# Mutating a helical minibinder against an SLBB domain-containing protein

The target is an SLBB domain-containing protein from Pseudomonadota, and the sequence used may represent just one domain.

Target sequence: LGELRTMQVFVMGDAYKPGAYTVSALTTISQAIYYSGGFSESGALRDIQLKRGGQVIRKLDMYDLLLKGDASTDARLLPDDVVLIGSVRDTVSLDGEINRPAIYEVKPGETYKQVVQMAGG

Starting binder, 65 residues: SLREEIEELQKEMNKVVLEWLFLVIERRFNGISEKGEEMMKNLQKKFDELKERLQKAIEEIEKEQ

This is the structural model for those sequences.
Amino acid sequence: LGELRTMQVFVMGDAYKPGAYTVSALTTISQAIYYSGGFSESGALRDIQLKRGGQVIRKLDMYDLLLKGDASTDARLLPDDVVLIGSVRDTVSLDGEINRPAIYEVKPGETYKQVVQMAGG
Amino acid sequence: SLREEIEELQKEMNKVVLEWLFLVIERRFNGISEKGEEMMKNLQKKFDELKERLQKAIEEIEKEQ
């Protein structure tokens, strides 16, 4: 039963410190990313995959959690789960017409309005 | 109860992680002040305290089983 209280998970890809982590059985995807130190310079905030048994079982977009307050895609981990952080691909720079000018990751099909809405969040 | 404490600790830990991640993102794109860096360190300290309390609560439940 001690094994049910700690487990090994992996944070890989473009994490700040990719590697294996011994964590509690209550640990979530976001907490695992925290343990890894977060995202590398190239780490995609919006391209995070949870892999279990070699299969992608869930995709997480940190903008949902951090900007929209939507935790529905964050989930508890199981032993040997892999949290895979992808590489940033498409970004836009929002300037001048926004209270919070910055570089934002975008997904295919997202409109200017949708990106501006996320930036106010 | 220990189960209620574990649930509350998990909620607090999730909140701390999200606040910390928000500051990591801010630092990456805009930089953060010395005060912001201090906030990140304080959040990490708080997470460590919550983690310790969570571990103790889990161990106590295991003793009761």
């Amino acid at each position: 039963l001690g094994e049910l209280r700690t487990m090994q998970v992996f944070v890989m890809g473009d994490a700040y410190k990719p590697g294996a982590y011994t964590v509690s059985a209550l640990t979530t995807i976001s907490q695992a990313i925290y343990y890894s130190g977060g995202f590398s310079e190239s780490g995609a905030l919006r391209d995070i995959q949870l892999k279990r048994g070699g299969q992608v079982i869930r995709k997480l977009d940190m903008y949902d959690l951090l900007l929209k307050g939507d935790a529905s895609t964050d989930a508890r981990l199981l032993p040997d789960d892999v949290v895979l952080i992808g590489s940033v691909r498409d970004t836009v720079s929002l300037d001048g017409e926004i209270n919070r000018p910055a570089i934002y990751e975008v997904k295919p099909g997202e409109t200017y309005k949708q990106v501006v809405q996320m930036a106010g969040g | 109860s220990l189960r209620e404490e574990i649930e509350e600790l998990q909620k607090e830990m999730n909140k701390v992680v999200l606040e910390w991640l928000f500051l990591v993102i801010e630092r990456r794109f805009n930089g953060i002040s010395e005060k912001g860096e201090e906030m990140m360190k304080n959040l990490q300290k708080k997470f460590d305290e919550l983690k310790e309390r969570l571990q103790k609560a889990i161990e106590e439940i295991e003793k009761e089983q």

The site ran from target R5 and L26, across helices bearing Q31, Y34, Y35 and L66, to R100 and I103. The binder met it with two helices. All structures were modelled, and each mutation's effect came from comparing predicted interfaces, with nothing measured. Each mutant was built on and compared with the reference, the best design up to that point.

## R28→Q and F29→Q

With R28→Q and F29→Q together in helix 1, predicted binding was essentially unchanged. Binder R28 had hydrogen-bonded to the backbone of target E41 and G43, whereas Q28 reached that of S40. Binder Q29 traded packing against target I103 for hydrogen bonds to its backbone, Y63 and R100. Gains and losses may have cancelled, and the starting design remained the reference.

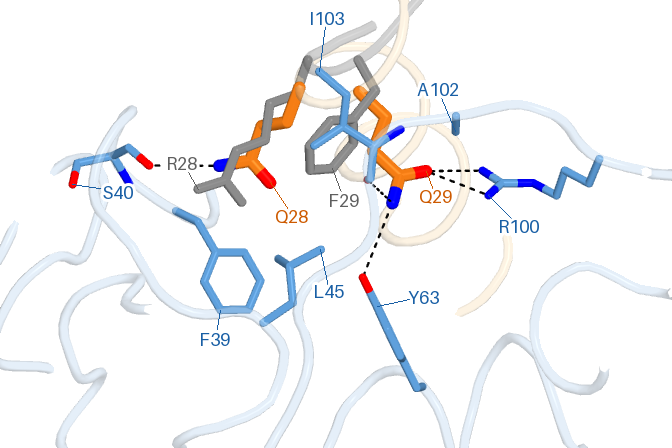
R28→Q and F29→Q near target S40, Y63, R100 and I103, with old side chains gray, new ones orange and target residues blue. The close-ups each come from a single predicted structure, whose polar contacts are dashed; the text counts only contacts that most of the models share.

## E26→Q

E26→Q, in helix 1, was predicted to weaken binding. Binder E26 had formed a salt bridge with target R100, but neutral glutamine found no lasting partner. Binder F22 also lost touch with R100. The charge appeared useful here, and glutamate stayed.

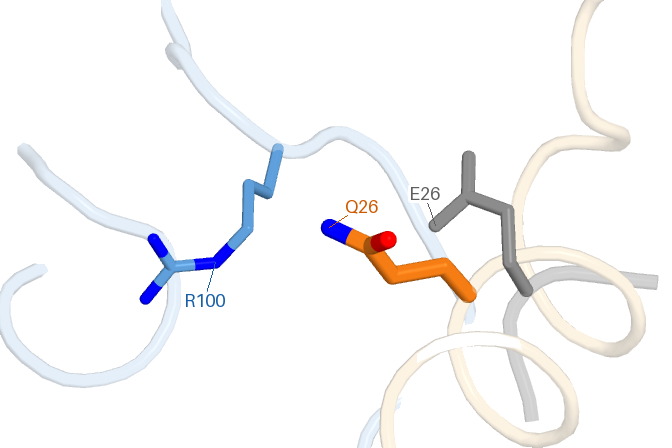
E26→Q beside target R100.

## I58→V

The helix 2 mutant I58→V was expected to be a weaker binder. Isoleucine had rested against target R5, while valine, one carbon smaller, touched target L4 instead. The shorter side chain may have fitted this edge less well, and it was dropped.

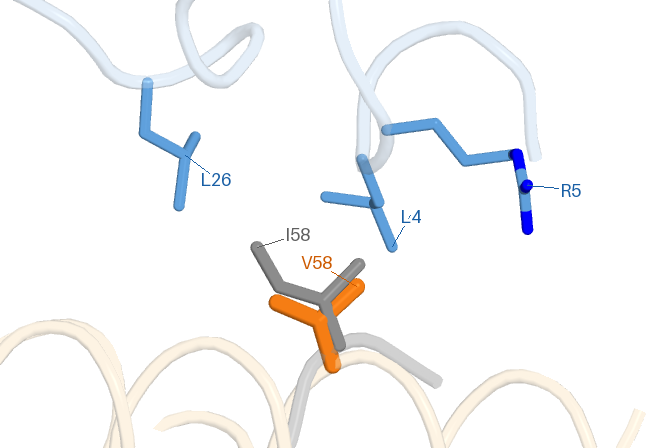
I58→V with target L4, R5 and L26.

## Q10→N

Predicted binding was improved by Q10→N in helix 1. Asparagine preserved the hydrogen bond to the backbone of target L26 and added one to target Q31. Nearby, binder E7 gained a salt bridge with target R76, and binder N14 a hydrogen bond to target T28. The shorter amide seemed to let a polar network form, and this mutant became the reference.

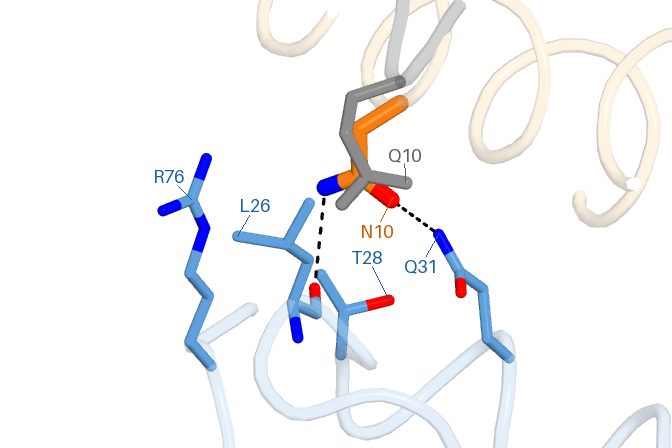
Q10→N among target L26, T28, Q31 and R76.

## Q44→I

Q44→I, in helix 2, left predicted binding about the same. Glutamine had lain against target Y34, which isoleucine only grazed, suggesting that this contact contributed little. The mutation was not kept.

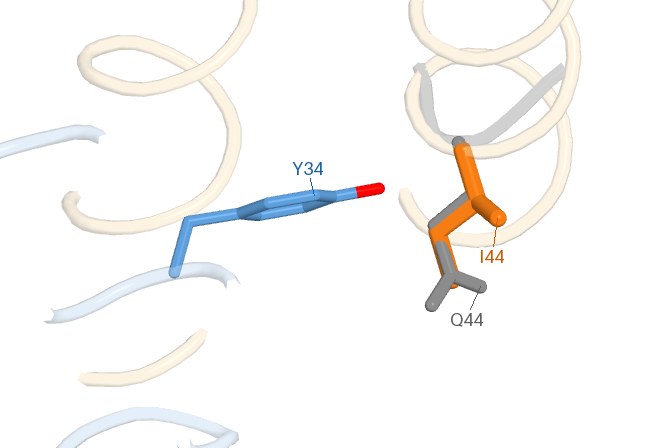
Q44→I next to target Y34.

## F47→M

F47→M, also in helix 2, was predicted to diminish binding sharply. The binder's phenylalanine had packed against target Y34 and Y35, but methionine reached only Y34. Links from binder E7, N10 and N14 to target R76, L26 and T28 also broke. A broad, rigid ring probably braced the helices against these tyrosines better than a flexible chain could, and F47 was retained.

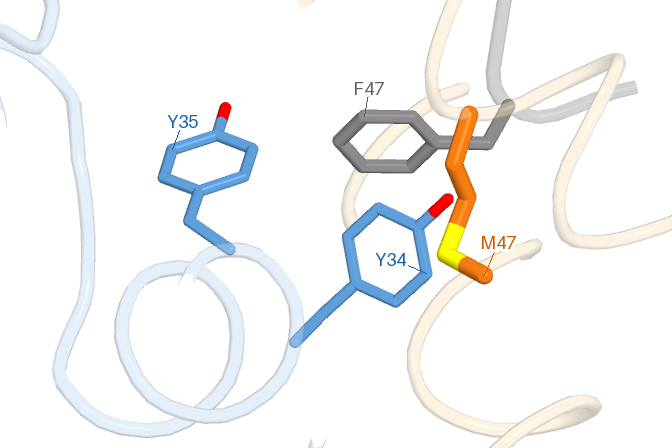
F47→M facing target Y34 and Y35.

## R3→K

Predicted binding hardly changed with R3→K, near the start of helix 1. The swap conserved the positive charge, and neither side chain held a persistent contact with the target. The reference stood.

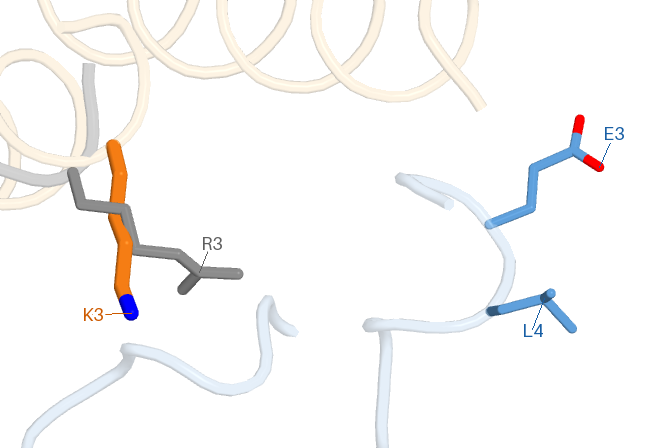
R3→K near target E3 and L4.

## E26→Q with N10 present

Tried on the reference carrying N10, E26→Q greatly reduced predicted binding. This time neither glutamate nor glutamine had a stable target partner, so direct contacts did not explain the drop. Farther away, binder N10 and N14 lost hydrogen bonds to target L26 and T28. E26 again stayed.

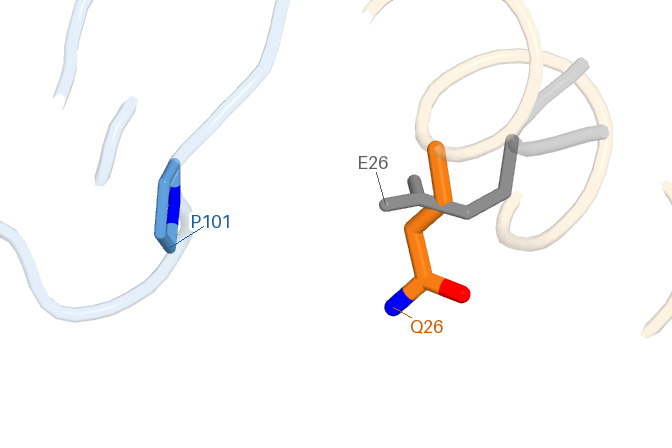
E26→Q near target P101.

## R3→K and R28→L

The double mutant R3→K and R28→L was expected to be a much weaker binder. In this reference, binder R28 had hydrogen-bonded to the backbone of target S40 and G43. Leucine's side chain cannot do that, and it merely brushed target Y63, A102 and I103. The binder shifted, its K3 met target L4, and the network around binder N10 frayed. Since R3→K alone had been neutral, R28→L was the likelier cause. Neither was kept.

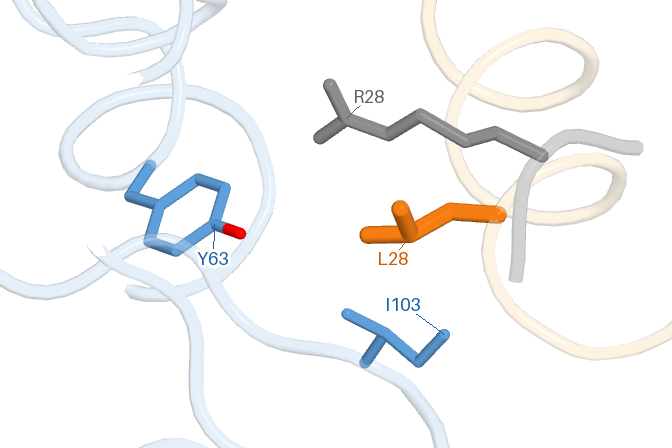
R28→L near target Y63 and I103, with the old binder overlaid on the new pose.

## E7→P

E7→P, in helix 1, was predicted to weaken binding severely. The salt bridge to target R76 vanished, along with hydrogen bonds from binder N10 and N14 to target L26 and T28. Proline lacks both the charge and a backbone NH, so it may also have disturbed the helix. It was discarded.

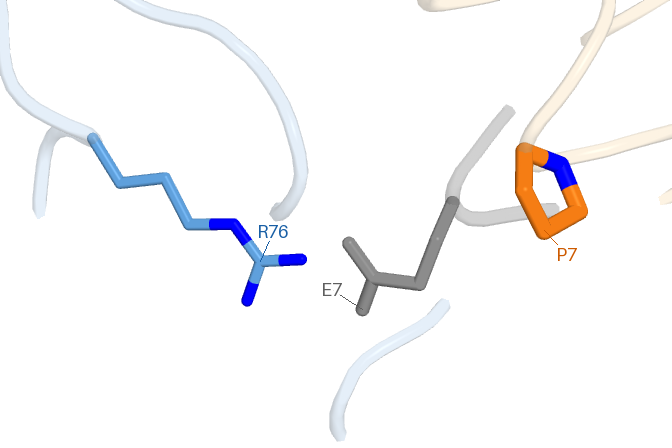
E7→P opposite target R76.

## E7→Q and N14→T

Together, E7→Q and N14→T reduced predicted binding. Binder Q7 lost the pairing with target R76. Binder N14 had hydrogen-bonded to target T28, Q31 and D74, of which the shorter threonine reached only Q31. Either loss could have mattered, and the reference kept its original residues.

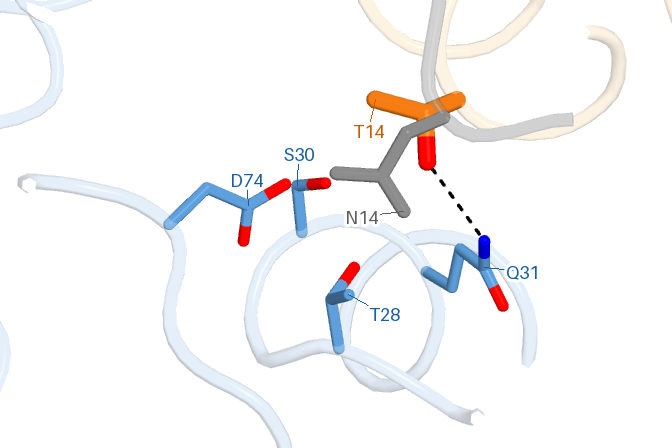
N14→T with target T28, S30, Q31 and D74.

## I25→M

I25→M, in helix 1, was predicted to boost binding. Isoleucine had touched target F39 and L45, whereas methionine kept L45 and extended to Y63, L66 and L67. Binder L21 also gained contact with target M62 and L66. A longer, unbranched side chain apparently filled this hydrophobic patch more fully, and the mutant replaced the reference.

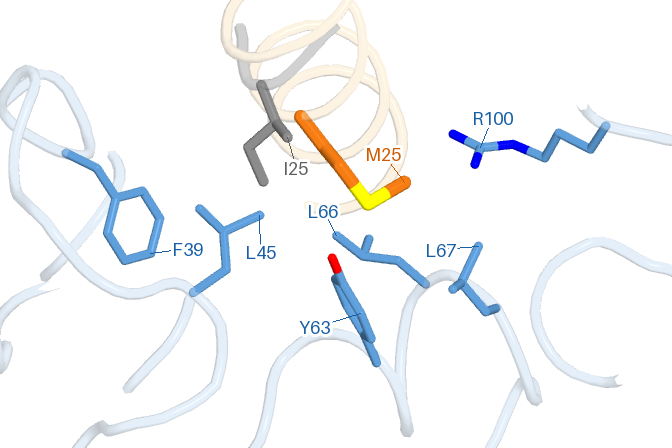
I25→M amid target F39, L45, Y63, L66 and L67.

## N10→Y

The N10→Y mutant was expected to be a weaker binder. Tyrosine still leaned on target L26 but gave up the hydrogen bonds to its backbone and to Q31. Binder N14 also let go of target T28. The bulky ring seemed a poor substitute for a compact amide, so N10 remained.

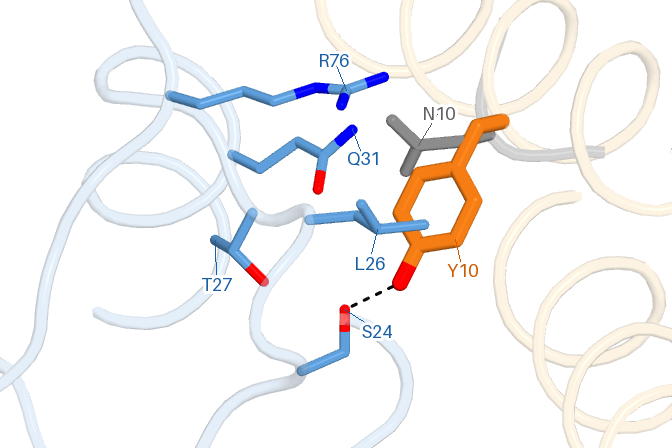
N10→Y near target L26, Q31 and R76.

## R3→W and E62→I

With R3→W and E62→I, at opposite ends of the binder chain, predicted binding was roughly unchanged. Tryptophan settled against target L4, which arginine had only skimmed, while isoleucine forfeited the salt bridge to target R5. These effects may have offset each other, or both may have been small. Neither mutation was carried forward.

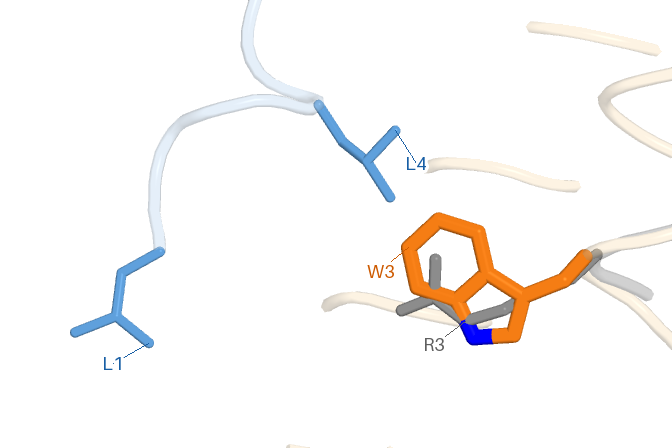
R3→W beside target L1 and L4.

## V17→A and F29→Q

Combining V17→A and F29→Q in helix 1 was predicted to strengthen binding. Alanine kept valine's contacts with target Q31 and Y34 but ceded S30, which binder L18 picked up. Binder F29 had rested on target I103 and E105. Its replacement hydrogen-bonded to R100 and the I103 backbone and lay against A102.

Less bulk at binder position 17 may have eased the fit, and an amide plausibly suited the target's exposed strand edge. Neither mutation was tested alone, however, and F29→Q had brought no net gain alongside R28→Q. The pair entered the reference together.

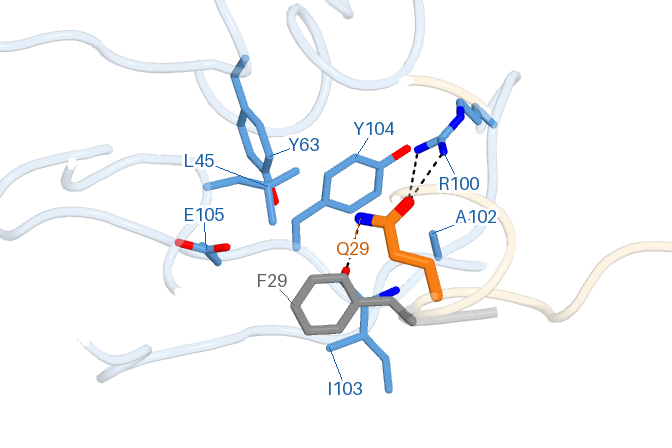
F29→Q with target R100, A102, I103 and E105.

## F47→V and I58→Q

Predicted binding was greatly reduced by F47→V and I58→Q in helix 2. Valine still touched target Y34 and Y35, and binder position 58 moved from glancing contact with target L4 to packing against L26. The whole binder shifted, however, separating its E7 from target R76 and its N10 from target L26. Losing the ring could account for this, as with F47→M, but I58→Q may have contributed. Neither was adopted.

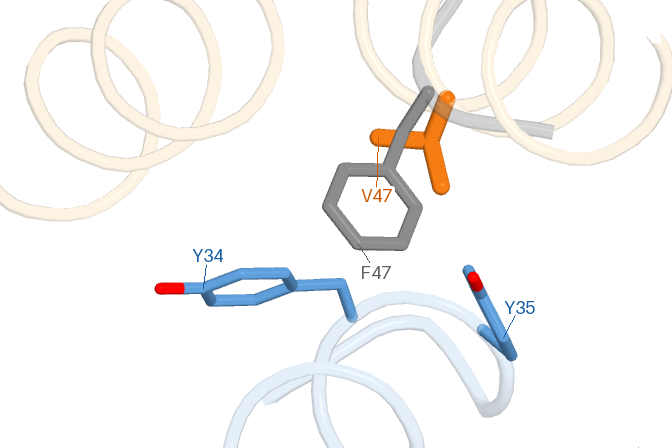
F47→V against target Y34 and Y35, with the old binder superimposed on the new pose.

## The final design

The best design carried Q10→N, V17→A, I25→M and F29→Q. Its interface was modelled with confidence, and it was expected to be a much stronger binder than the starting design.

Final sequence: SLREEIEELNKEMNKVALEWLFLVMERRQNGISEKGEEMMKNLQKKFDELKERLQKAIEEIEKEQ

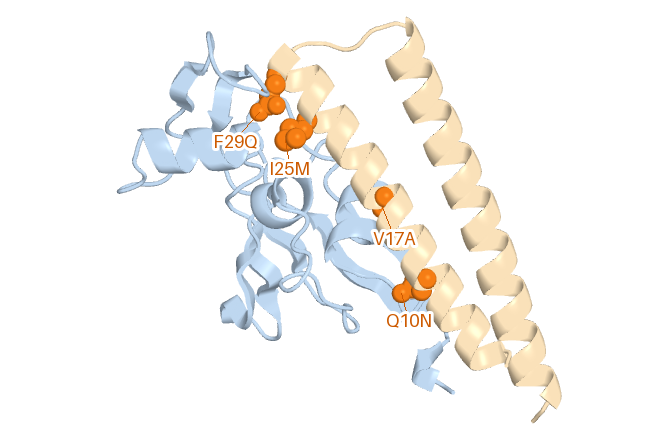
The final complex, with the target pale blue, the binder pale orange and side chains that differ from the start as orange spheres.

## What this target wants from a binder

The predictions favored a polar network early in the binder's first helix: acidic E7 facing target R76, and the short amides N10 and N14 reaching the target's L26 backbone, T28, Q31 and D74. Parts of this network broke in every mutant with a large predicted loss, even when the mutation lay far away.

In the middle, they favored a long, flexible M25 against target L45, Y63, L66 and L67, and an aromatic F47 against target Y34 and Y35. At the far end of helix 1, they favored acidic E26 near target R100 and a hydrogen-bond donor such as R28 for the target's S40–G43 loop. A small A17 and a polar Q29 were supported only as a pair.

Binder positions 3, 44 and 62 tolerated the mutations tried. The predictions argued against proline at binder position 7, a bulky ring at 10, neutralizing E26, leucine at 28, replacing the ring at 47 and shortening I58.